Researcher: A lone tryptophan sits on a strand at the binding site of our target, small nuclear ribonucleoprotein E. The binder is a 78-residue minibinder.

The target sequence is MATRSLIFRYLQNKTRVCVWLYDNPDLRMEGQILGFDEFMNLTLDEVVEVSVKKGTRTELGRLLLKGDNITLITALPA

The starting binder is SPFEFFTPLVLVPGPSPETGEEAPQVEFYAGARGEGEEAEREYARRLAEKIEAVKRILPYLSPEARKALLDKLEEIAQ

The two are predicted to dock like this:
Amino acid sequence: MATRSLIFRYLQNKTRVCVWLYDNPDLRMEGQILGFDEFMNLTLDEVVEVSVKKGTRTELGRLLLKGDNITLITALPA
Amino acid sequence: SPFEFFTPLVLVPGPSPETGEEAPQVEFYAGARGEGEEAEREYARRLAEKIEAVKRILPYLSPEARKALLDKLEEIAQ
């Protein structure tokens, strides 16, 4: 993994990201990346669970997302 | 474990991939493989599963993001 990769920059800048989950494209997790490992297990803080279809947002605090459950990570605007 | 997995993830910088008018930059994180035939088969299986999950989110993406993602998927299929 290159040291200049997008995920590494997100970690360094404490960028909030939107994470799309495996097999559930209507559910998103928004949060600040605190860390990740070689399996792309992500620790997120200030997490908000977003249901796009229902239009609901639920605050979940800090949690770990297993890499196997992650399909897409994208940056949120500051 | 005799092999390592690295969940392939697609990162899209910038605003939401659903509405962006510009083609996003897509990064794919291929996982490290362990040694041996079993490790190679497991890596191939997990990669295929992740690719299929990515294909399921394509309808939610802008035309520009969809094209960029599909181009990346085609590149890694080689």
């Amino acid at each position: 993994m290159a040291t200049r990769s997008l995920i590494f920059r997100y970690l360094q800048n404490k960028t909030r990201v939107c994470v799309w989950l495996y097999d559930n494209p209507d559910l998103r997790m928004e949060g600040q990346i605190l860390g990740f490992d070689e399996f792309m297990n992500l620790t997120l803080d200030e997490v908000v669970e977003v249901s796009v279809k229902k239009g609901t947002r639920t605050e979940l605090g800090r949690l770990l997302l297993k890499g196997d459950n992650i399909t897409l990570i994208t940056a949120l605007p500051a | 474990s005799p092999f390592e997995f690295f969940t392939p993830l697609v990162l899209v910088p910038g605003p939401s991939p659903e509405t962006g008018e510009e083609a996003p930059q897509v990064e794919f994180y291929a996982g490290a493989r362990g040694e041996g035939e079993e490790a190679e088969r497991e890596y191939a299986r997990r990669l295929a599963e992740k690719i299929e999950a990515v294909k399921r989110i394509l309808p939610y993406l802008s035309p520009e993001a969809r094209k960029a993602l599909l181009d990346k998927l085609e590149e890694i299929a080689q």

How do they meet?

Modeller: The binder's first two strands lie against target S5, L6, I7 and M40, while its first helix covers target W20, Y22 and L72. All structures and binding effects here are computed from modelled interfaces, and none is measured. Each variant is compared with the incumbent, the best design so far.

Researcher: What do F6K and L11M do together in the binder's first strand?

Modeller: Predicted affinity decreases sharply. F6 only grazed target F39, and L11 lightly touched target L72 and I73. The variant cannot be placed reliably on the target, so its contacts are unknown, and neither change can take the blame alone.

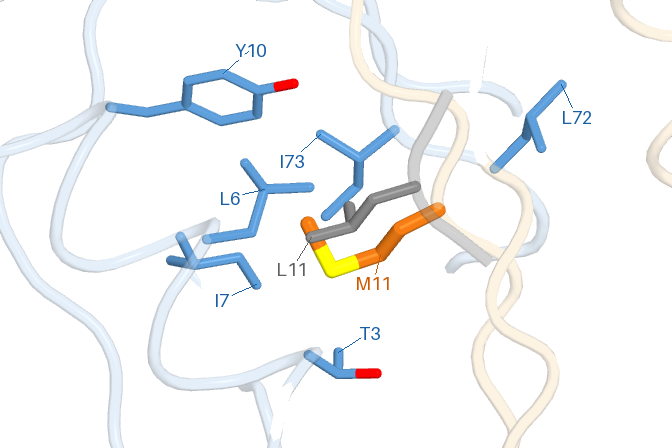
L11M is shown with the old side chain gray, the new one orange and target residues, including Y10, L72 and I73, blue. Dashes in these pictures mark polar contacts in a single prediction; the discussion ignores those that don't recur across predictions.

Researcher: And A65V, in the second helix?

Modeller: Predicted affinity is essentially unchanged. Neither alanine nor valine makes a lasting contact with the target, so the extra bulk presumably has nothing to engage. The starting design stays.

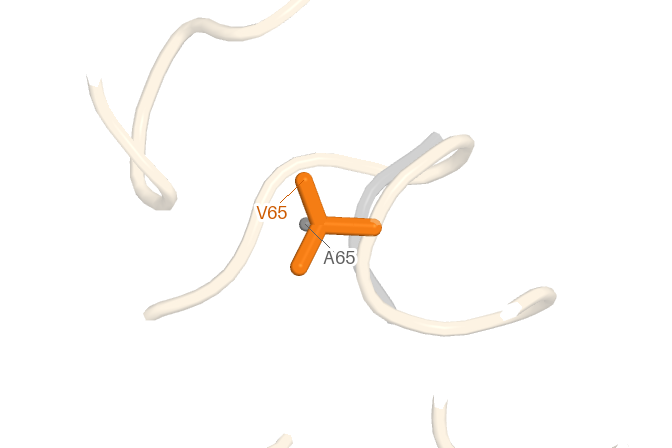
A65V is shown, with no target residue near enough to draw.

Researcher: What about Y60I, in the first helix?

Modeller: That gives a predicted loss. The tyrosine rested against target W20 and P25, and with isoleucine no dependable binding arrangement emerges. A broad aromatic face may suit those two rings better than a short, branched side chain does.

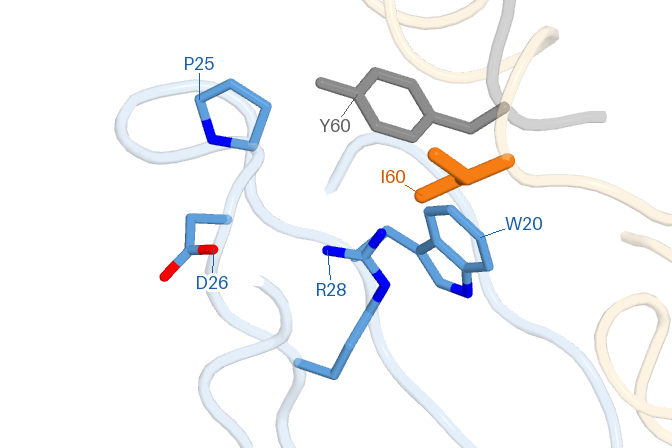
Y60I is shown with target W20, P25, D26 and R28.

Researcher: How does L61I fare, in the adjoining loop?

Modeller: Predicted affinity decreases. Leucine lay against target W20, whereas isoleucine keeps no consistent contact. The two are equal in size, but isoleucine branches closer to the backbone, which probably spoils its reach to the tryptophan.

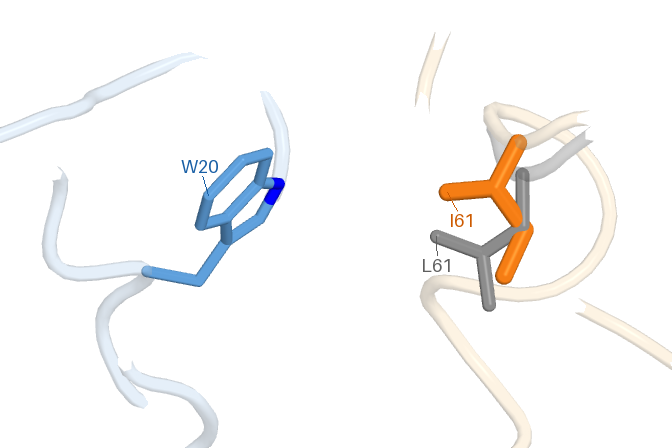
L61I is shown beside target W20.

Researcher: Back in the first strand, what does V12T do?

Modeller: It brings a large predicted loss. Valine only brushed target Y10, and the threonine variant has no trustworthy placement. Exchanging a methyl for a hydroxyl may be costly in nonpolar surroundings, though so faint a contact does not explain the size of the effect.

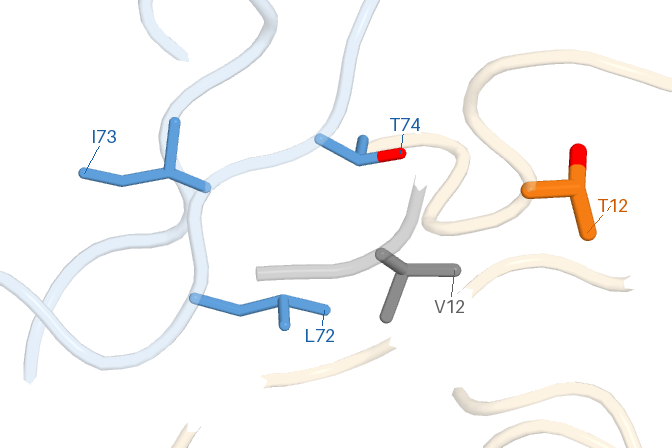
V12T is laid onto the earlier design's pose, near target L72, I73 and T74.

Researcher: What about F5T with V10F, on the same strand?

Modeller: Predicted affinity falls steeply. F5 skimmed target E38 and F39, and V10 skimmed target I73. How the variant would sit is uncertain. Removing one ring could cost packing and adding the other could crowd the strand, but the pair leaves those possibilities unseparated.

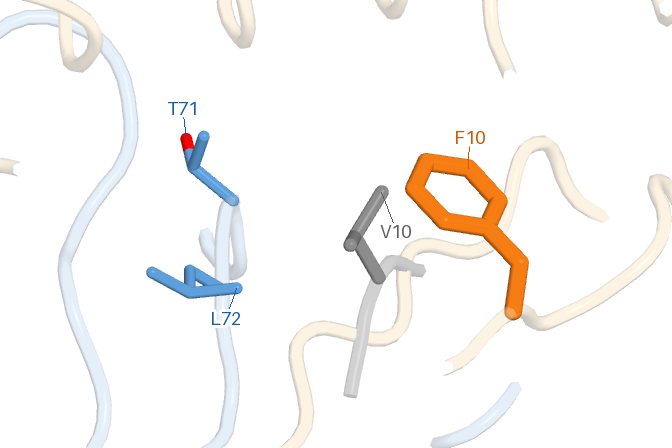
V10F is overlaid on the earlier design's pose, with target T71 and L72.

Researcher: And L9I in that strand, with E18S in the following loop?

Modeller: The result is a predicted loss. L9 was in light contact with target T71 and I73, and isoleucine settles against target M40 and I73. Serine, however, gives up E18's packing on target W20 and its salt bridge to target R28. Some contacts form elsewhere, but binder R56, Y60 and L61 lose theirs with target D23, P25 and W20, respectively. The losses around the tryptophan may outweigh the new packing.

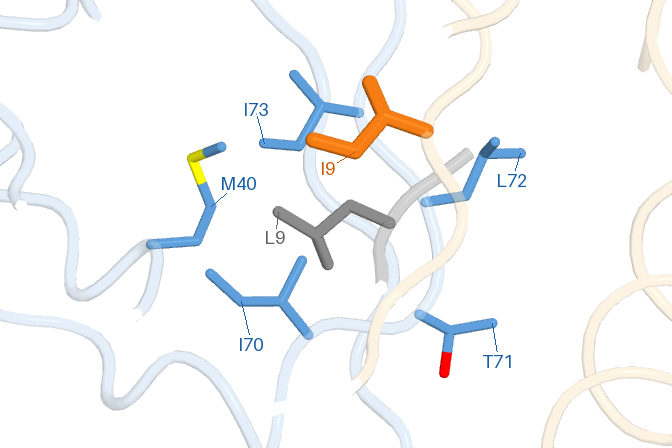
L9I is shown with target M40 and I70 through I73.

Researcher: What happens with F6R and V12M, both in the first strand?

Modeller: Predicted affinity decreases greatly. The old residues made glancing contacts with target F39 and Y10, respectively, and the variant finds no convincing position, so contacts cannot say which change matters. The starting design is still the incumbent.

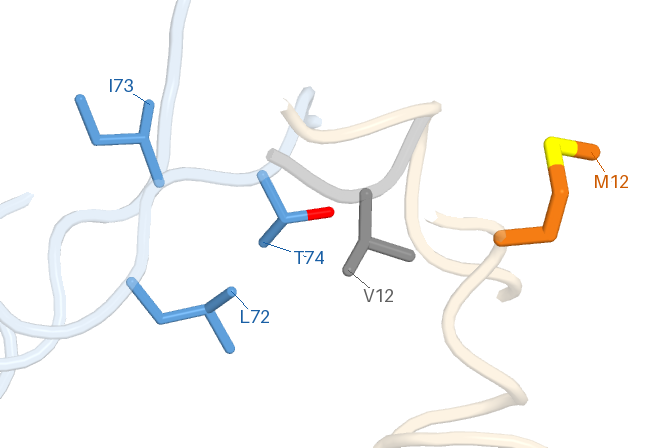
V12M is superimposed on the earlier design's pose, beside target L72, I73 and T74.

Researcher: How about P8I and P13E, also in that strand?

Modeller: Predicted affinity increases, and both changes carry forward. P8 had no stable contact, but isoleucine nestles among target M40, G67, I70 and I73. P13 grazed target Y10, while glutamate holds no contact. Binder F6 now packs against target F39 and G67, and binder R33 against F39 too. Filling a hydrophobic patch is a plausible cause, although removing either proline could also help the strand, since proline lacks a backbone hydrogen bond donor.

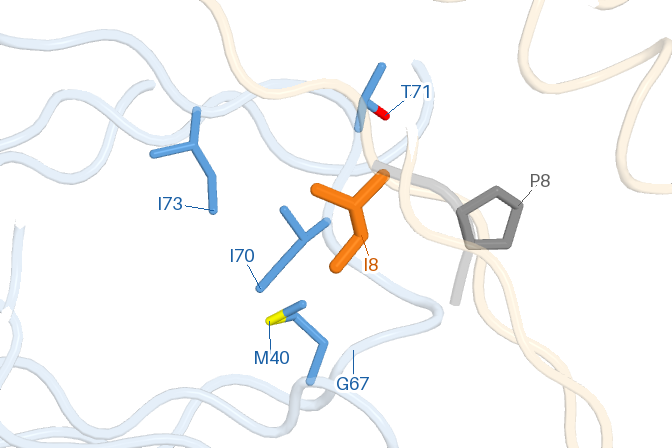
P8I is shown with target M40, G67, I70, T71 and I73.

Researcher: What does the neighbouring change T7F do?

Modeller: It yields a predicted gain and joins the incumbent. Both side chains only skim target I70 and T71, so direct contact does not explain it. Elsewhere, binder E4 gains a hydrogen bond to target N41 and a salt bridge to target K66, and binder F5 pairs its backbone with that of target D68. Contacts with target Y10 and S5 are lost, so phenylalanine may act by shifting how the strand sits.

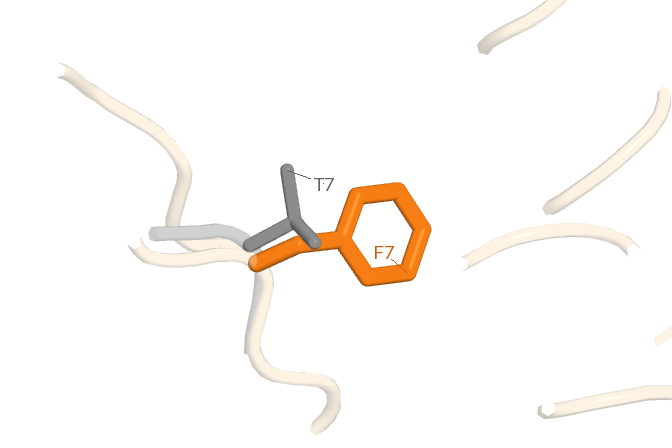
T7F is shown, with no target residue within drawing distance.

Researcher: And K50I, in the first helix?

Modeller: Predicted affinity holds about level, so lysine stays. Isoleucine keeps the packing against target Y22 but cannot make lysine's hydrogen bonds to the backbone of target D68 and I70. Binder E4 and F5 also lose contacts, while binder V12 and Y29 gain some, which may compensate.

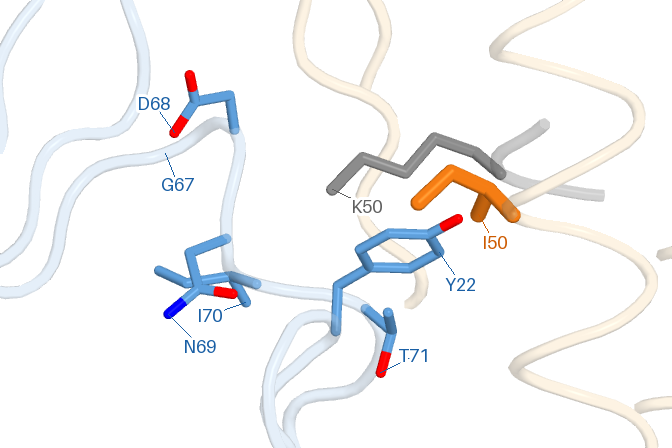
K50I is shown with target Y22 and G67 through T71.

Researcher: What about I8K, in the first strand?

Modeller: A large predicted loss follows, and isoleucine stays. Lysine still reaches target M40 but loses target I70 and I73. The polar links from binder E4 and F5 also disappear, despite new contacts farther along the strand. This patch appears to want a hydrophobic side chain and to tolerate a charge poorly.

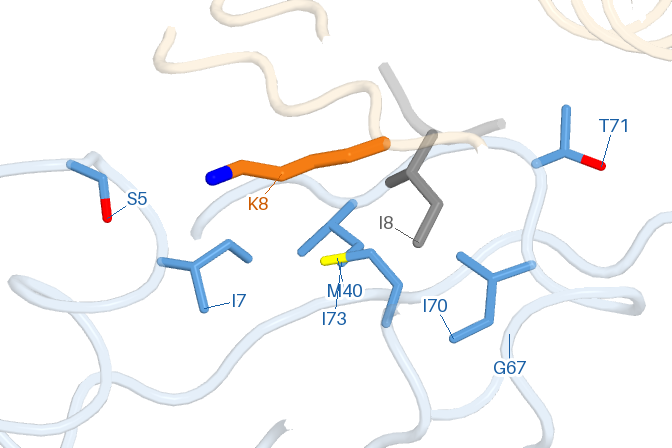
I8K is shown with target residues including M40, I70 and I73.

Researcher: How do E49R in the first helix and L61F in the loop fare?

Modeller: Together they increase predicted affinity, and both are kept. Arginine lies against target Y22, which glutamate hardly reached. Phenylalanine contacts target W20 and L72, as leucine did in the incumbent. A few contacts lapse elsewhere, including binder Y60 on target P25. Arginine and phenylalanine both pair well with aromatic rings, so either could be responsible.

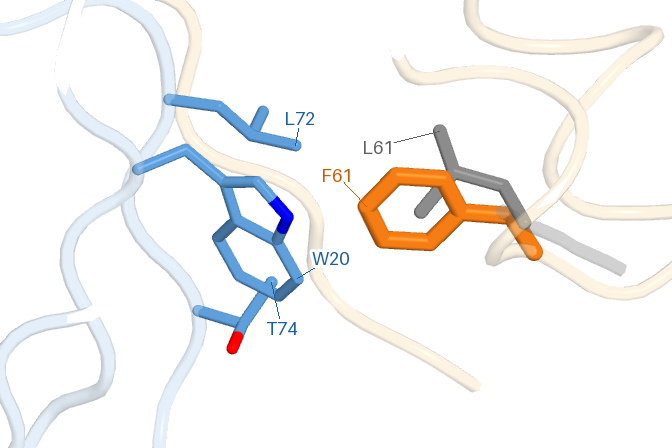
L61F is shown with target W20, L72 and T74.

Researcher: What if E4R in the first strand is combined with the reversal R49E?

Modeller: Predicted affinity decreases, and neither is kept. Position 4 rests on target F39 either way, but position 49 withdraws to a faint contact with target Y22, and binder F5 loses its backbone bond to target D68. That fits a useful role for R49, although placing arginine near target K66 could also be unfavorable.

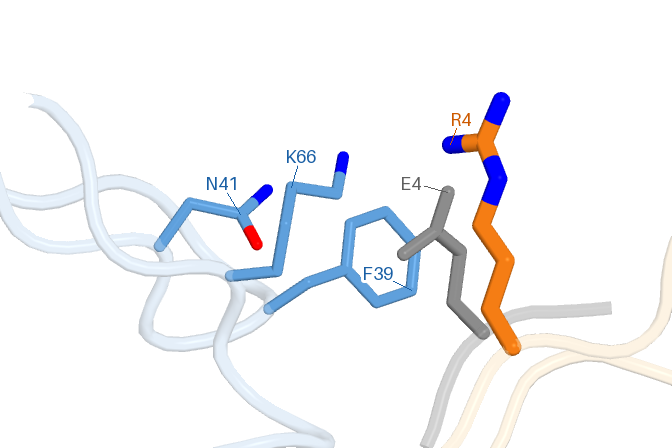
E4R is shown with target F39, N41 and K66.

Researcher: And V12Y, in the first strand?

Modeller: This is a predicted gain, making it the new incumbent. Valine only brushed target L6 and Y10, whereas tyrosine packs against L6. The ring probably supplies reach and nonpolar surface that threonine lacked. Methionine is also long, but it came with F6R and cannot be judged separately.

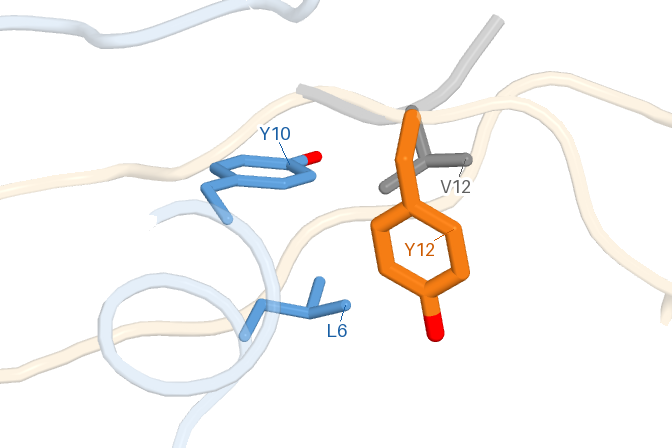
V12Y is shown with target L6 and Y10.

Researcher: What about E27R in the second strand, with K50M in the first helix?

Modeller: The pair decreases predicted affinity and is dropped. Position 27 still meets target L6, and position 50 still meets target Y22. Lysine's hydrogen bonds to target D68 and I70 vanish, as does binder F5's, while binder F7 and R49 form new ones. K50I shed those same bonds without a net cost, so their loss alone is an incomplete explanation, and the charge reversal at 27 may contribute.

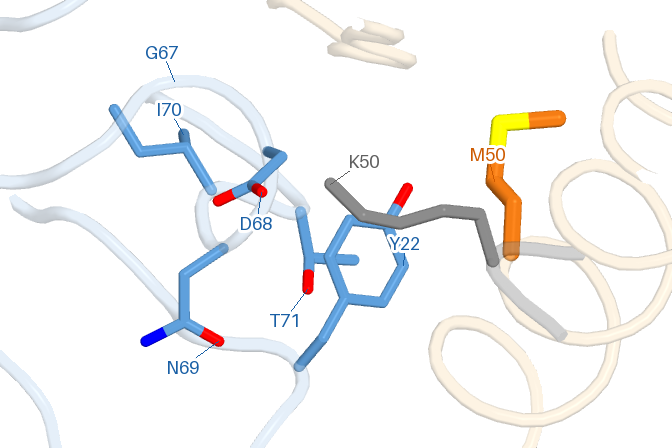
K50M is shown with target Y22 and G67 through T71.

Researcher: Which design comes out best overall?

Modeller: The one carrying T7F, P8I, V12Y, P13E, E49R and L61F. It shows a large predicted gain over the start, and its interface is modelled with confidence.

Its sequence is SPFEFFFILVLYEGPSPETGEEAPQVEFYAGARGEGEEAEREYARRLARKIEAVKRILPYFSPEARKALLDKLEEIAQ

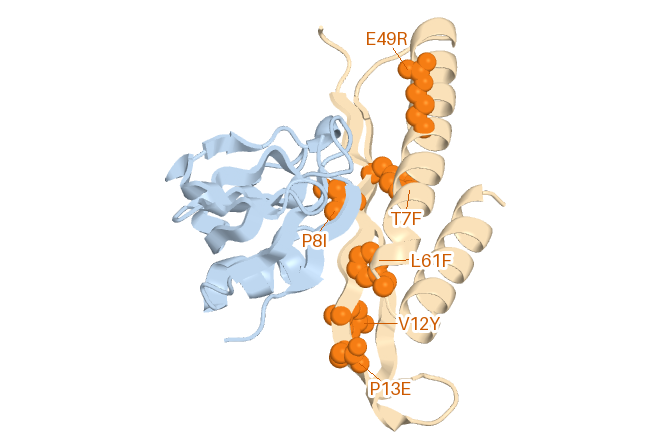
The whole final complex is shown with the target pale blue, the binder pale orange and side chains that differ from the start as orange spheres.

Researcher: So what does this target want from a binder?

Modeller: The predictions favor a largely hydrophobic first strand that pairs with the target's backbone, binder L9 and L11 bonding along the target strand at T71 and I73. They favor isoleucine at binder position 8 for the patch of target M40, I70 and I73, tyrosine at 12 for target L6, and phenylalanine at 7 for less clear reasons. Binder F6 covers target F39 and M40, and binder V10 meets target L6, I7 and Y10.

Around target W20, they favor hydrophobic cover from binder I57 and a leucine or phenylalanine at 61, with tyrosine kept at 60, where it ends up against target R28 and V52. Target Y22 is met by binder R49, A53 and K50, the last replaceable by isoleucine.

The clearest things to avoid in the binder are lysine at 8, threonine at 12 and isoleucine at 60 or 61. A positive charge at 6 is also suspect, although both predicted losses involving it came with a second change.